Biochemist: How does the starting antibody Fv sit on its target, the phosphocarrier protein HPr from Bacillota?

Target: MVEEKVIIVNDEGLHARPAARYLQEAIKYQCDITLIKDNVEYDGKSILSILSMGAFKGSEITIRCNGDDEKAALENLKDFIENELH

Starting design: VH: QVQLVQSGAEVKKPGASVKVSCKASGYSFTGANFHWVRQAPGQGLEWMGRIYRFRPEAKYAPRLQDRVTMTRDTSTSTVYMELSSLRSEDTAVYYCARENSDSMEYWGQGTTVTVSS VL: DVVMTQSPLSLPVTLGQPASISCKSSQSLLQDDEISILNWFQQRPGQSPRRLIYWASNRDSGVPDRFSGSGSGTDFTLKISRVEAEDVGVYYCMQSLEATLTFGQGTRLEIK

Folding the sequences together gives this model.
């Protein structure tokens, strides 16, 4: 199990098209992905769960990955959220 | 690979209760919601309920909510479904399933419950 | 509850020919204007259900590319481009947008 913190930088956060784009990246990995905001855990592969987070620009979230490809998942999803999420 | 292994077939009398177990193998148990779905002979699939990864309370189908209880034991990677006040109409195959991407990705082998007088 | 209506309920198909199954929901399954929370399952005779499609058009790992899902909102289609003998079984759509999940009645696919 691995985890890192990331700050949401895009204007829409994890909502609308950015949320869908994040999910298209997340489903490439077999490991379990948990997003954590304000000490509440959310399923990182569920559109319904992600929209309920209320993760906006400036939100600090933790990405937690657990499974065979956990390190690749964490590295790529952190990079995606920081640099590719628009 | 995730596997869900369910307990064996059950034969019950009307008015009794049945408790079906579903043991998850692999790393997936702590990471998911689980569902129970049943199928009466020759009939379609009926969703019974979901037990949540991060919430203590399950959500049940309205038709069954007075008779069904779903629980989990994280120490044994096992989920349970208990159906009380059994009727002949409850004769079915009962499936557990693991959620991924907002629906049931992996399914157990099914447990036949026969309710006969 | 969201009502899921499949048609046809029985689908005899010649081996090697295409098949198409319709699923309609009583309310929109479109979430956040991006993803429809509609799923397709296959149940072969004597087997557990198997998910084929999630989010209306995303094929699960190991599902042959002759299976495709399309549609959005309330109207959805599962297509099989060339039916093979192992495709015999019952196909279900299911919505998982609402907290109470509901299945269609099923479509039995048979080789004629």
């Amino acid at each position: 199990m691995v985890e890192e913190k990331v700050i949401i930088v895009n204007d829409e956060g994890l909502h609308a098209r950015p949320a869908a784009r994040y999910l298209q990246e997340a489903i490439k990995y077999q490991c379990d992905i948990t997003l954590i905001k304000d000490n509440v855990e959310y399923d990182g592969k569920s559109i319904l769960s992600i929209l309920s987070m209320g993760a906006f620009k400036g939100s600090e979230i933790t990405i937690r990955c657990n499974g065979d490809d956990e390190k690749a998942a964490l590295e790529n999803l952190k990079d995606f959220i920081e640099n590719e999420l628009h | 690979q995730v596997q869900l292994v369910q307990s064996g077939a059950e034969v019950k009398k009307p008015g009794a209760s049945v408790k079906v177990s579903c043991k998850a193998s692999g790393y997936s148990f702590t990471g998911a919601n689980f569902h129970w779905v049943r199928q009466a002979p020759g009939q379609g699939l009926e969703w019974m309920g979901r037990i949540y990864r991060f919430r203590p309370e399950a959500k049940y189908a309205p038709r069954l909510q007075d008779r069904v209880t779903m629980t989990r034991d994280t120490s044994t990677s096992t989920v349970y479904m208990e159906l009380s006040s059994l009727r002949s109409e409850d004769t079915a195959v009962y499936y557990c399933a693991r959620e991924n991407s907002d629906s049931m990705e992996y399914w157990g082998q099914g447990t036949t419950v026969t309710v006969s007088s | 509850d969201v009502v899921m209506t499949q048609s046809p309920l029985s689908l005899p198909v010649t081996l090697g020919q295409p098949a198409s199954i319709s699923c309609k929901s009583s309310q929109s399954l479109l979430q956040d204007d991006e993803i429809s929370i509609l799923n397709w399952f296959q149940q072969r005779p004597g087997q557990s259900p198997r998910r084929l499609i999630y989010w209306a058009s995303n094929r699960d790992s190991g599902v042959p590319d002759r299976f495709s899902g399309s549609g959005s909102g309330t109207d959805f289609t599962l297509k099989i481009s060339r039916v093979e003998a192992e495709d015999v079984g019952v196909y279900y759509c299911m919505q998982s947008l609402e907290a109470t999940l509901t299945f269609g009645q099923g479509t039995r696919l048979e080789i004629k």

Structural biologist: Every structure and binding effect discussed here is computed, not measured. Numbering is sequential along each chain; H: and L: mark the heavy and light chains, and target residues have no prefix.

The light chain covers a largely hydrophobic helical face, including Ala20, Leu23, Ile27, Ile47, Leu48 and Leu51. The heavy chain reaches the strands, where H:Arg98 forms a salt bridge with Asp32, while H:Asp102 sits by Ser46.

Biochemist: What happens with H:R53Q, H:D102Q and L:E34W?

Structural biologist: That mutant ranks far worse. Originally, H:Asp102 in CDR-H3 hydrogen-bonds to Ser46 and the Ile47 backbone, L:Glu34 rests against Ala16, Arg17 and Ala20, and H:Arg53 has no steady contact. The mutant cannot be placed reliably, so disruption of the aspartate's bonds is only a possible cause.

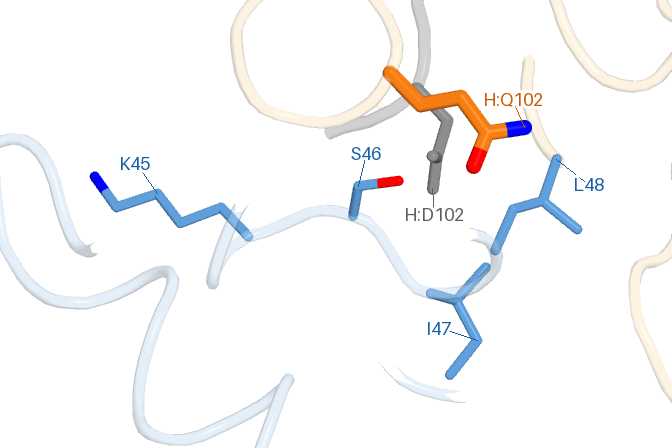
H:D102Q near Lys45, Ser46, Ile47 and Leu48, with the old side chain gray, the new one orange and target residues blue. The close-ups each come from a single predicted structure, whose polar contacts are dashed; some don't hold up in repeat predictions, and the text doesn't count them.

Biochemist: And H:G31Y, H:F54V and L:Y54F?

Structural biologist: The ranking hardly moves. Valine loses the contacts of H:Phe54 with Glu41 and Tyr42, and H:Tyr31 only grazes the target. Meanwhile L:Phe54 settles against Ile27 and L:Asn58 gains a hydrogen bond to Gln24, so gains may offset losses.

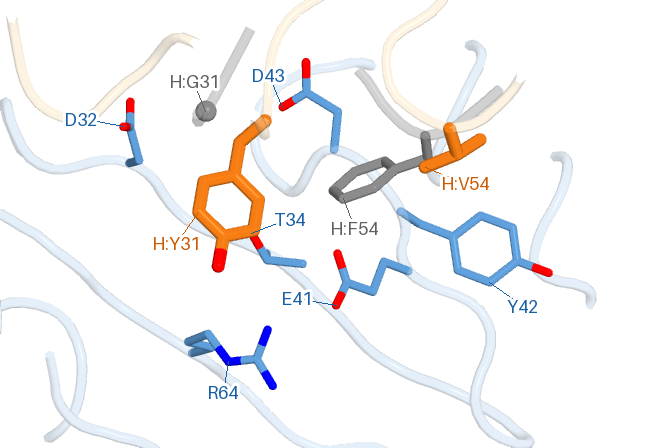
H:F54V and H:G31Y with Asp32, Thr34, Glu41, Tyr42 and Arg64.

Biochemist: What about H:A32G with H:E99R?

Structural biologist: It ranks far worse. H:Ala32 has no stable contact, and H:Glu99 lies near the like-charged Asp43. Reversing that charge looks attractive, yet no dependable pose emerges. Arginine's bulk or glycine's flexibility may disturb the loops.

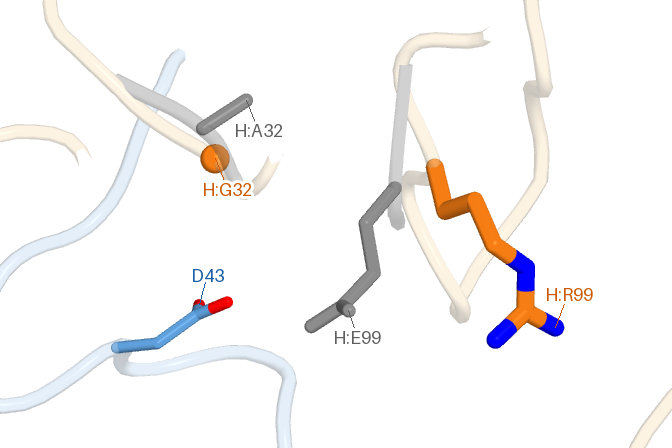
H:E99R and H:A32G with Asp43, the mutant overlaid on the earlier design's pose.

Biochemist: How does H:R53Q fare with H:D102F?

Structural biologist: Far worse than the start, and its placement is uncertain. A phenyl ring cannot accept the aspartate's hydrogen bonds from Ser46 and Ile47, which plausibly matters, although the arginine change may contribute.

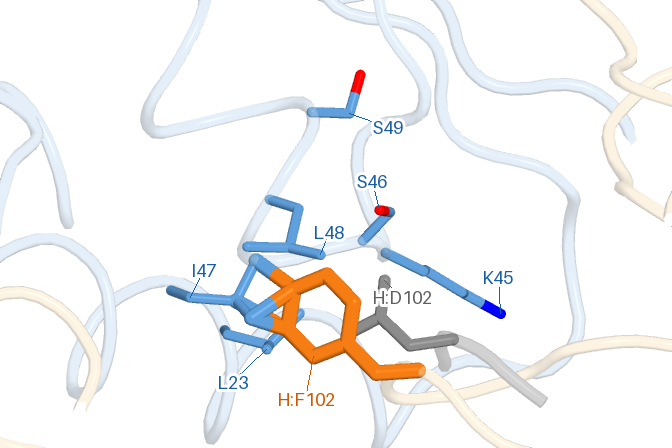
H:D102F beside Ser46, Ile47, Leu48 and Ser49.

Biochemist: What do H:G31I and L:S96G do?

Structural biologist: They leave the ranking about level. H:Ile31 loses glycine's faint contact with Asp32, while L:Gly96 skims Leu48 as serine does. Elsewhere, H:Arg53 gains a salt bridge to Glu41 and H:Ser101 a hydrogen bond to the Lys45 backbone, without evident net benefit.

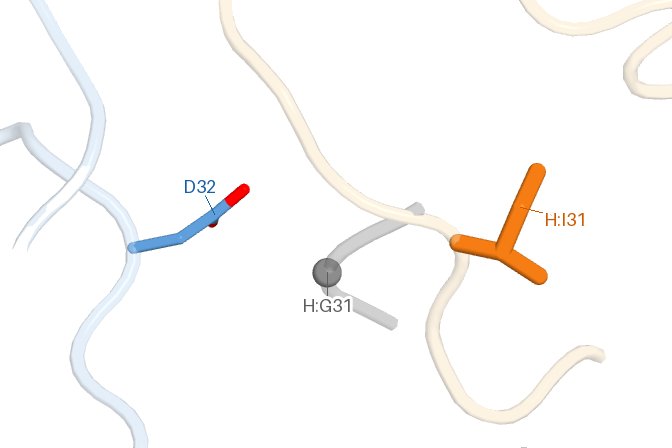
H:G31I with Asp32.

Biochemist: And H:F54L, H:D102L and L:L97I?

Structural biologist: This combination ranks far worse, with no trustworthy pose. It replaces the ring lying against Glu41 and Tyr42 and alters a marginal contact with Leu48. H:Leu102 also has roughly aspartate's shape without its polarity, so it could leave the donors at Ser46 and Ile47 unsatisfied.

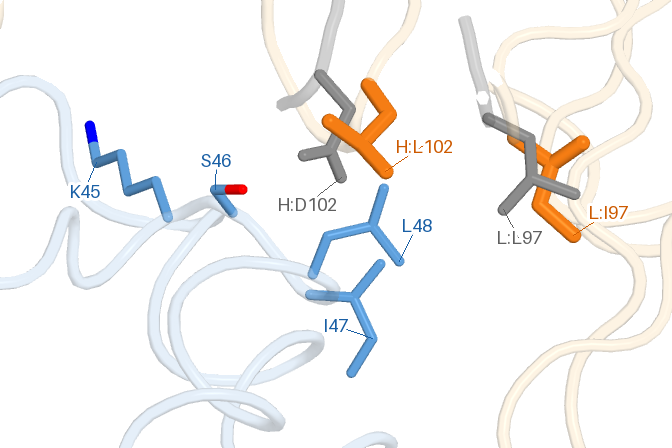
H:D102L and L:L97I near Ser46, Ile47 and Leu48.

Biochemist: What comes of H:G31N, L:Q31V and L:I35Y?

Structural biologist: It ranks about the same. H:Asn31 gains a hydrogen bond to Thr34, while L:Val31 keeps glutamine's contact with Leu48 but gives up Leu51. L:Tyr35 covers Ala20 and Ile47 as isoleucine does, and L:Trp55 now reaches Ile47 too.

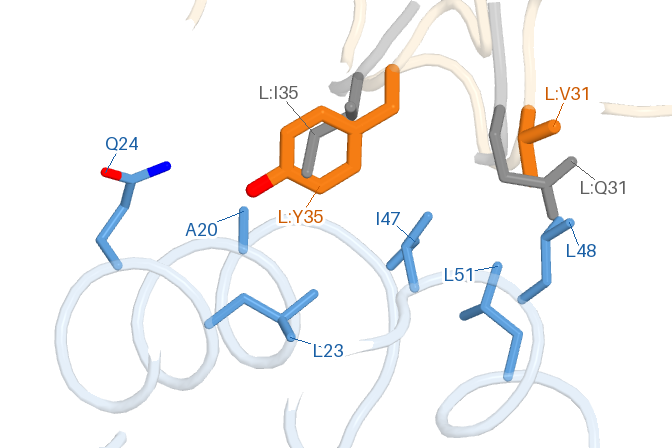
L:I35Y and L:Q31V with Ala20, Ile47, Leu48 and Leu51.

Biochemist: How about H:F54K, H:D102N and L:L97Y?

Structural biologist: That ranks far worse and gives no reliable complex. Asparagine resembles aspartate but is neutral, hinting that charge matters beside Ser46. However, removing the ring by Tyr42 or adding one near Leu48 could also be responsible.

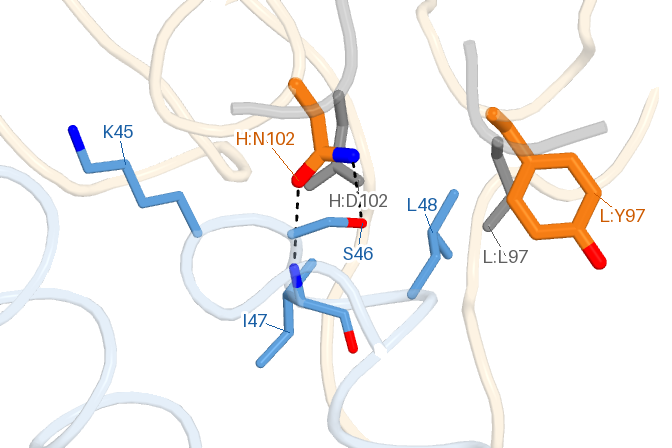
H:D102N and L:L97Y beside Ser46, Ile47 and Leu48.

Biochemist: What about H:S28N with L:Q31V?

Structural biologist: This pair ranks better and becomes the current lead. H:Asn28 loses serine's faint contact with Asp32. In CDR-L1, L:Val31 retains Leu48 but not Leu51, and L:Glu34 leaves Ala20. H:Arg53 gains the Glu41 salt bridge.

A compact hydrophobic side chain may suit Leu48, but both the valine and that bridge also occur in mutants that rank level, so the contacts do not settle the cause.

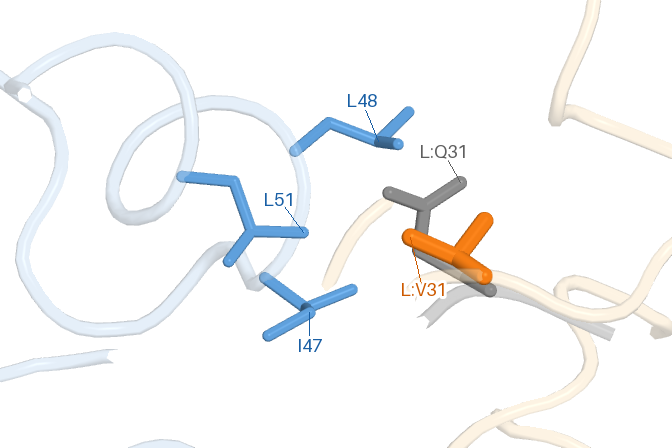
L:Q31V with Ile47, Leu48 and Leu51.

Biochemist: On that lead, what do H:R53N, H:D102W and L:D32F do?

Structural biologist: The mutant ranks far worse. In the lead, H:Arg53 bonds to Thr34 and Glu41, H:Asp102 to Ser46 and Ile47, and L:Asp32 to the Ala16 backbone. The new pose is unresolved, but replacing polar partners across the interface is a plausible cause.

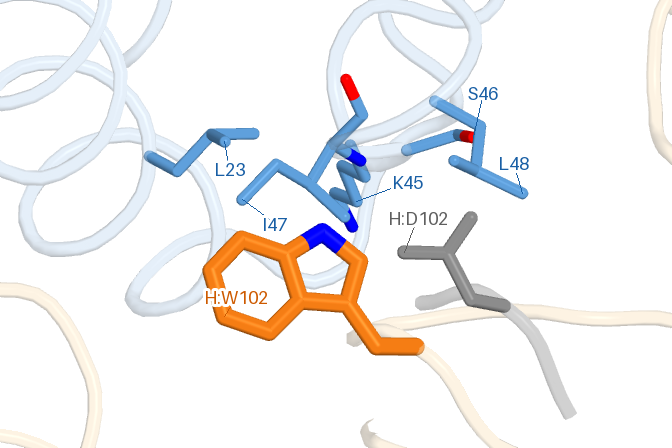
H:D102W near Leu23, Ser46, Ile47 and Leu48.

Biochemist: And L:V31F with L:I37F?

Structural biologist: Also far worse than the current lead. L:Phe31 reaches Leu51 as well as Leu48, and L:Phe37 presses on Ile47 and Leu48, which isoleucine only brushes. But H:Asp102 loses Leu48, L:Asp32 loses Leu51, the Glu41 salt bridge breaks, and H:Arg98 approaches the like-charged Lys45. Despite some new heavy-chain contacts, the rings seem to shift the whole fit unfavorably.

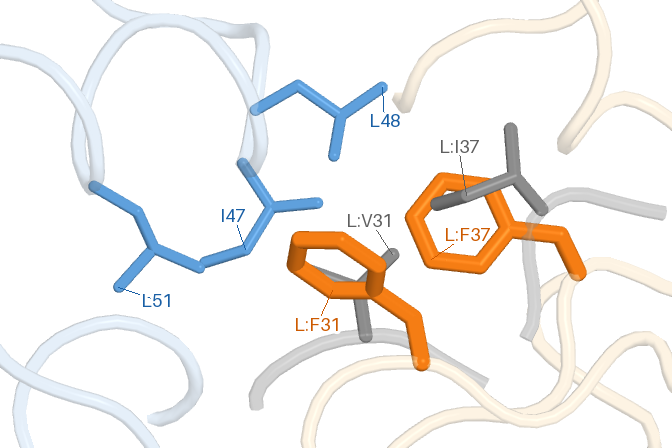
L:V31F and L:I37F with Ile47, Leu48 and Leu51.

Biochemist: Where do H:F29L and H:S101G land?

Structural biologist: Together they rank worse. Neither H:Phe29 nor its replacement steadily contacts the target. H:Gly101 forms a backbone-to-backbone hydrogen bond with Lys45, which serine only grazes, but the Glu41 salt bridge and the contact of H:Asp102 with Leu48 disappear. Glycine may loosen CDR-H3.

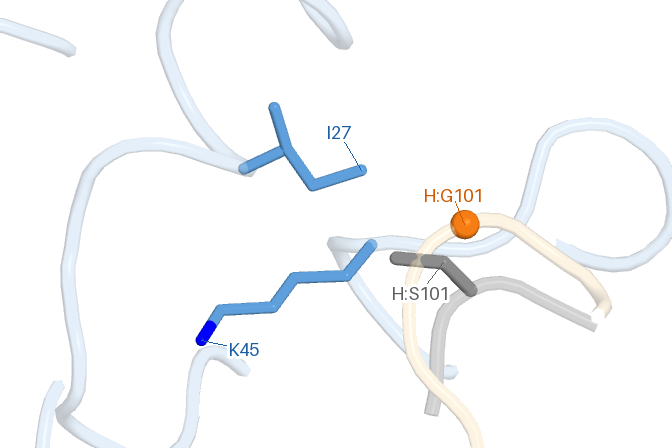
H:S101G with Ile27 and Lys45.

Biochemist: What about H:F29A, H:N33D and L:N58T?

Structural biologist: That mutant ranks better, so all three join H:S28N and L:Q31V in the current lead. Neither CDR-H1 position holds a steady target contact before or after, and L:Thr58 in CDR-L2 skims Gln24 and Ile27 just as asparagine does. Their contacts do not explain the gain; an effect on loop shape is possible.

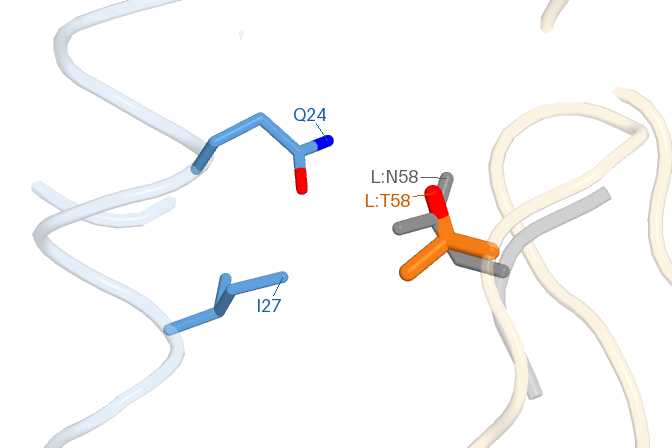
L:N58T beside Gln24 and Ile27.

Biochemist: What happens with the reversions H:N28S, H:D33N and L:V31Q?

Structural biologist: The design ranks worse. H:Ser28 keeps the hydrogen bond to Asp32 that asparagine makes in this lead and adds one to Asn66. L:Gln31 regains Leu51, and H:Asn33 stays off the target. Extra contacts therefore need not help, and at least one of the lead's three residues appears useful.

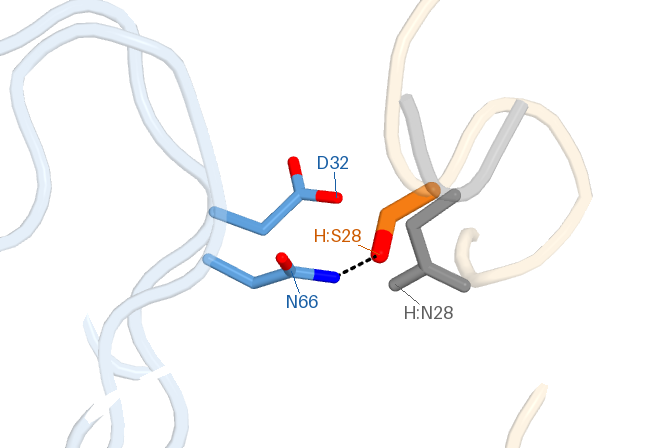
H:N28S with Asp32 and Asn66.

Biochemist: And H:D102H, L:E34Q and L:L97I?

Structural biologist: They rank far worse, with no convincing placement. Histidine probably cannot reproduce the aspartate's bonding to Ser46 and Ile47. Neutralizing L:Glu34 beside the positive Arg17 could also cost something, as could reshaping L:Leu97 near Leu48.

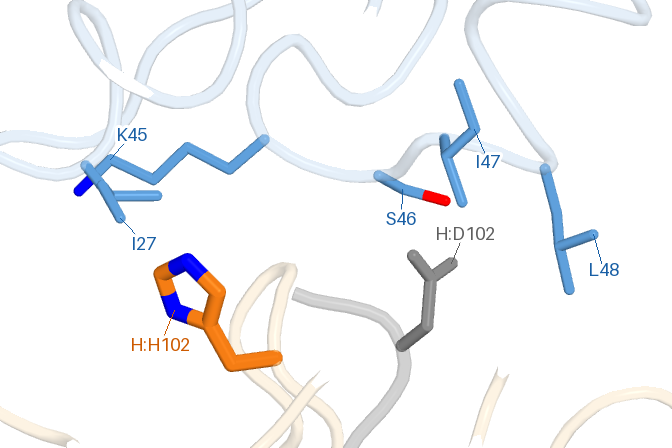
H:D102H near Ser46, Ile47 and Leu48, the mutant overlaid on the earlier design's pose.

Biochemist: How do H:N28S, H:S101G and L:E34D compare?

Structural biologist: They rank worse than the current lead. Here H:Ser28 loses the Asp32 hydrogen bond, and H:Gly101 loses the one serine now makes to the Lys45 backbone. The shorter L:Asp34 scarcely reaches Ala16 and Arg17, while L:Val31 slides from Leu48 to Ile47 and Leu51. Any of these could contribute.

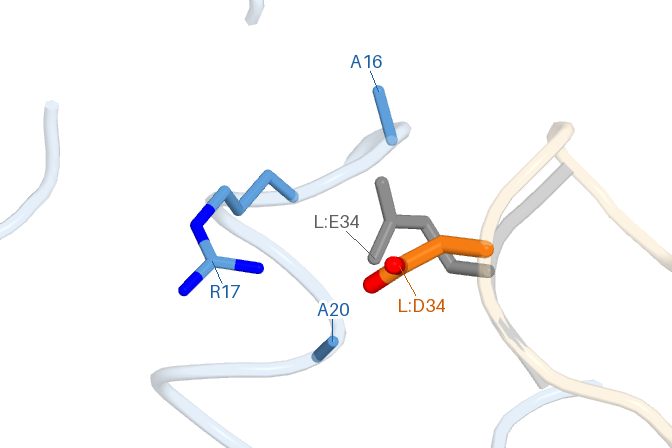
L:E34D with Ala16, Arg17 and Ala20.

Biochemist: Which design is best overall?

Structural biologist: The one carrying H:S28N, H:F29A, H:N33D, L:Q31V and L:N58T. It ranks far better than the start, with moderate confidence in its predicted interface.

Final design: VH: QVQLVQSGAEVKKPGASVKVSCKASGYNATGADFHWVRQAPGQGLEWMGRIYRFRPEAKYAPRLQDRVTMTRDTSTSTVYMELSSLRSEDTAVYYCARENSDSMEYWGQGTTVTVSS VL: DVVMTQSPLSLPVTLGQPASISCKSSQSLLVDDEISILNWFQQRPGQSPRRLIYWASTRDSGVPDRFSGSGSGTDFTLKISRVEAEDVGVYYCMQSLEATLTFGQGTRLEIK

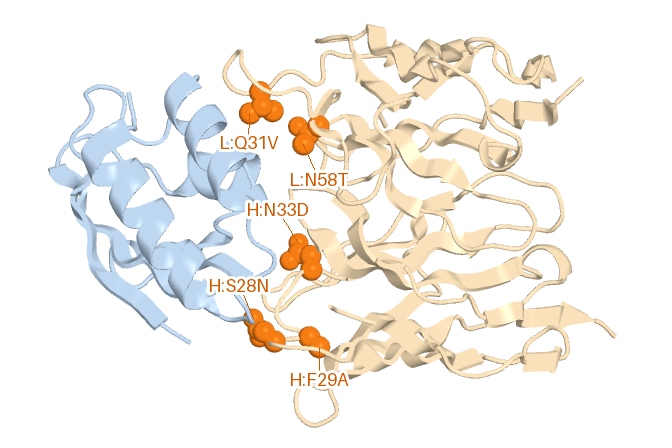
The final complex, with the target pale blue, the binder pale orange and side chains that differ from the start as orange spheres.

Biochemist: So what does this target want from a binder?

Structural biologist: The predictions favor keeping H:Asp102, whose short carboxylate plausibly suits Ser46 and the backbone at the start of the Ile47 helix. Every mutant replacing it ranks far worse, though each carries other mutations. Polar support comes from H:Arg98 and H:Asn28 at Asp32, H:Arg53 at Thr34, H:Ser101 at Lys45, and L:Asp32 and L:Glu34 around Ala16.

On the helical face they favor fitted hydrophobic side chains: compact L:Val31 on Leu48, L:Ile35 on Ala20 and Ile47, and L:Trp55 on Leu23 and Ile27. The rings of H:Tyr27 and H:Phe54 cover Cys31 and Tyr42 respectively, though the latter ring seems replaceable. The predictions argue against paired phenylalanines at L:31 and L:37, combinations containing H:S101G, and H:E99R together with H:A32G.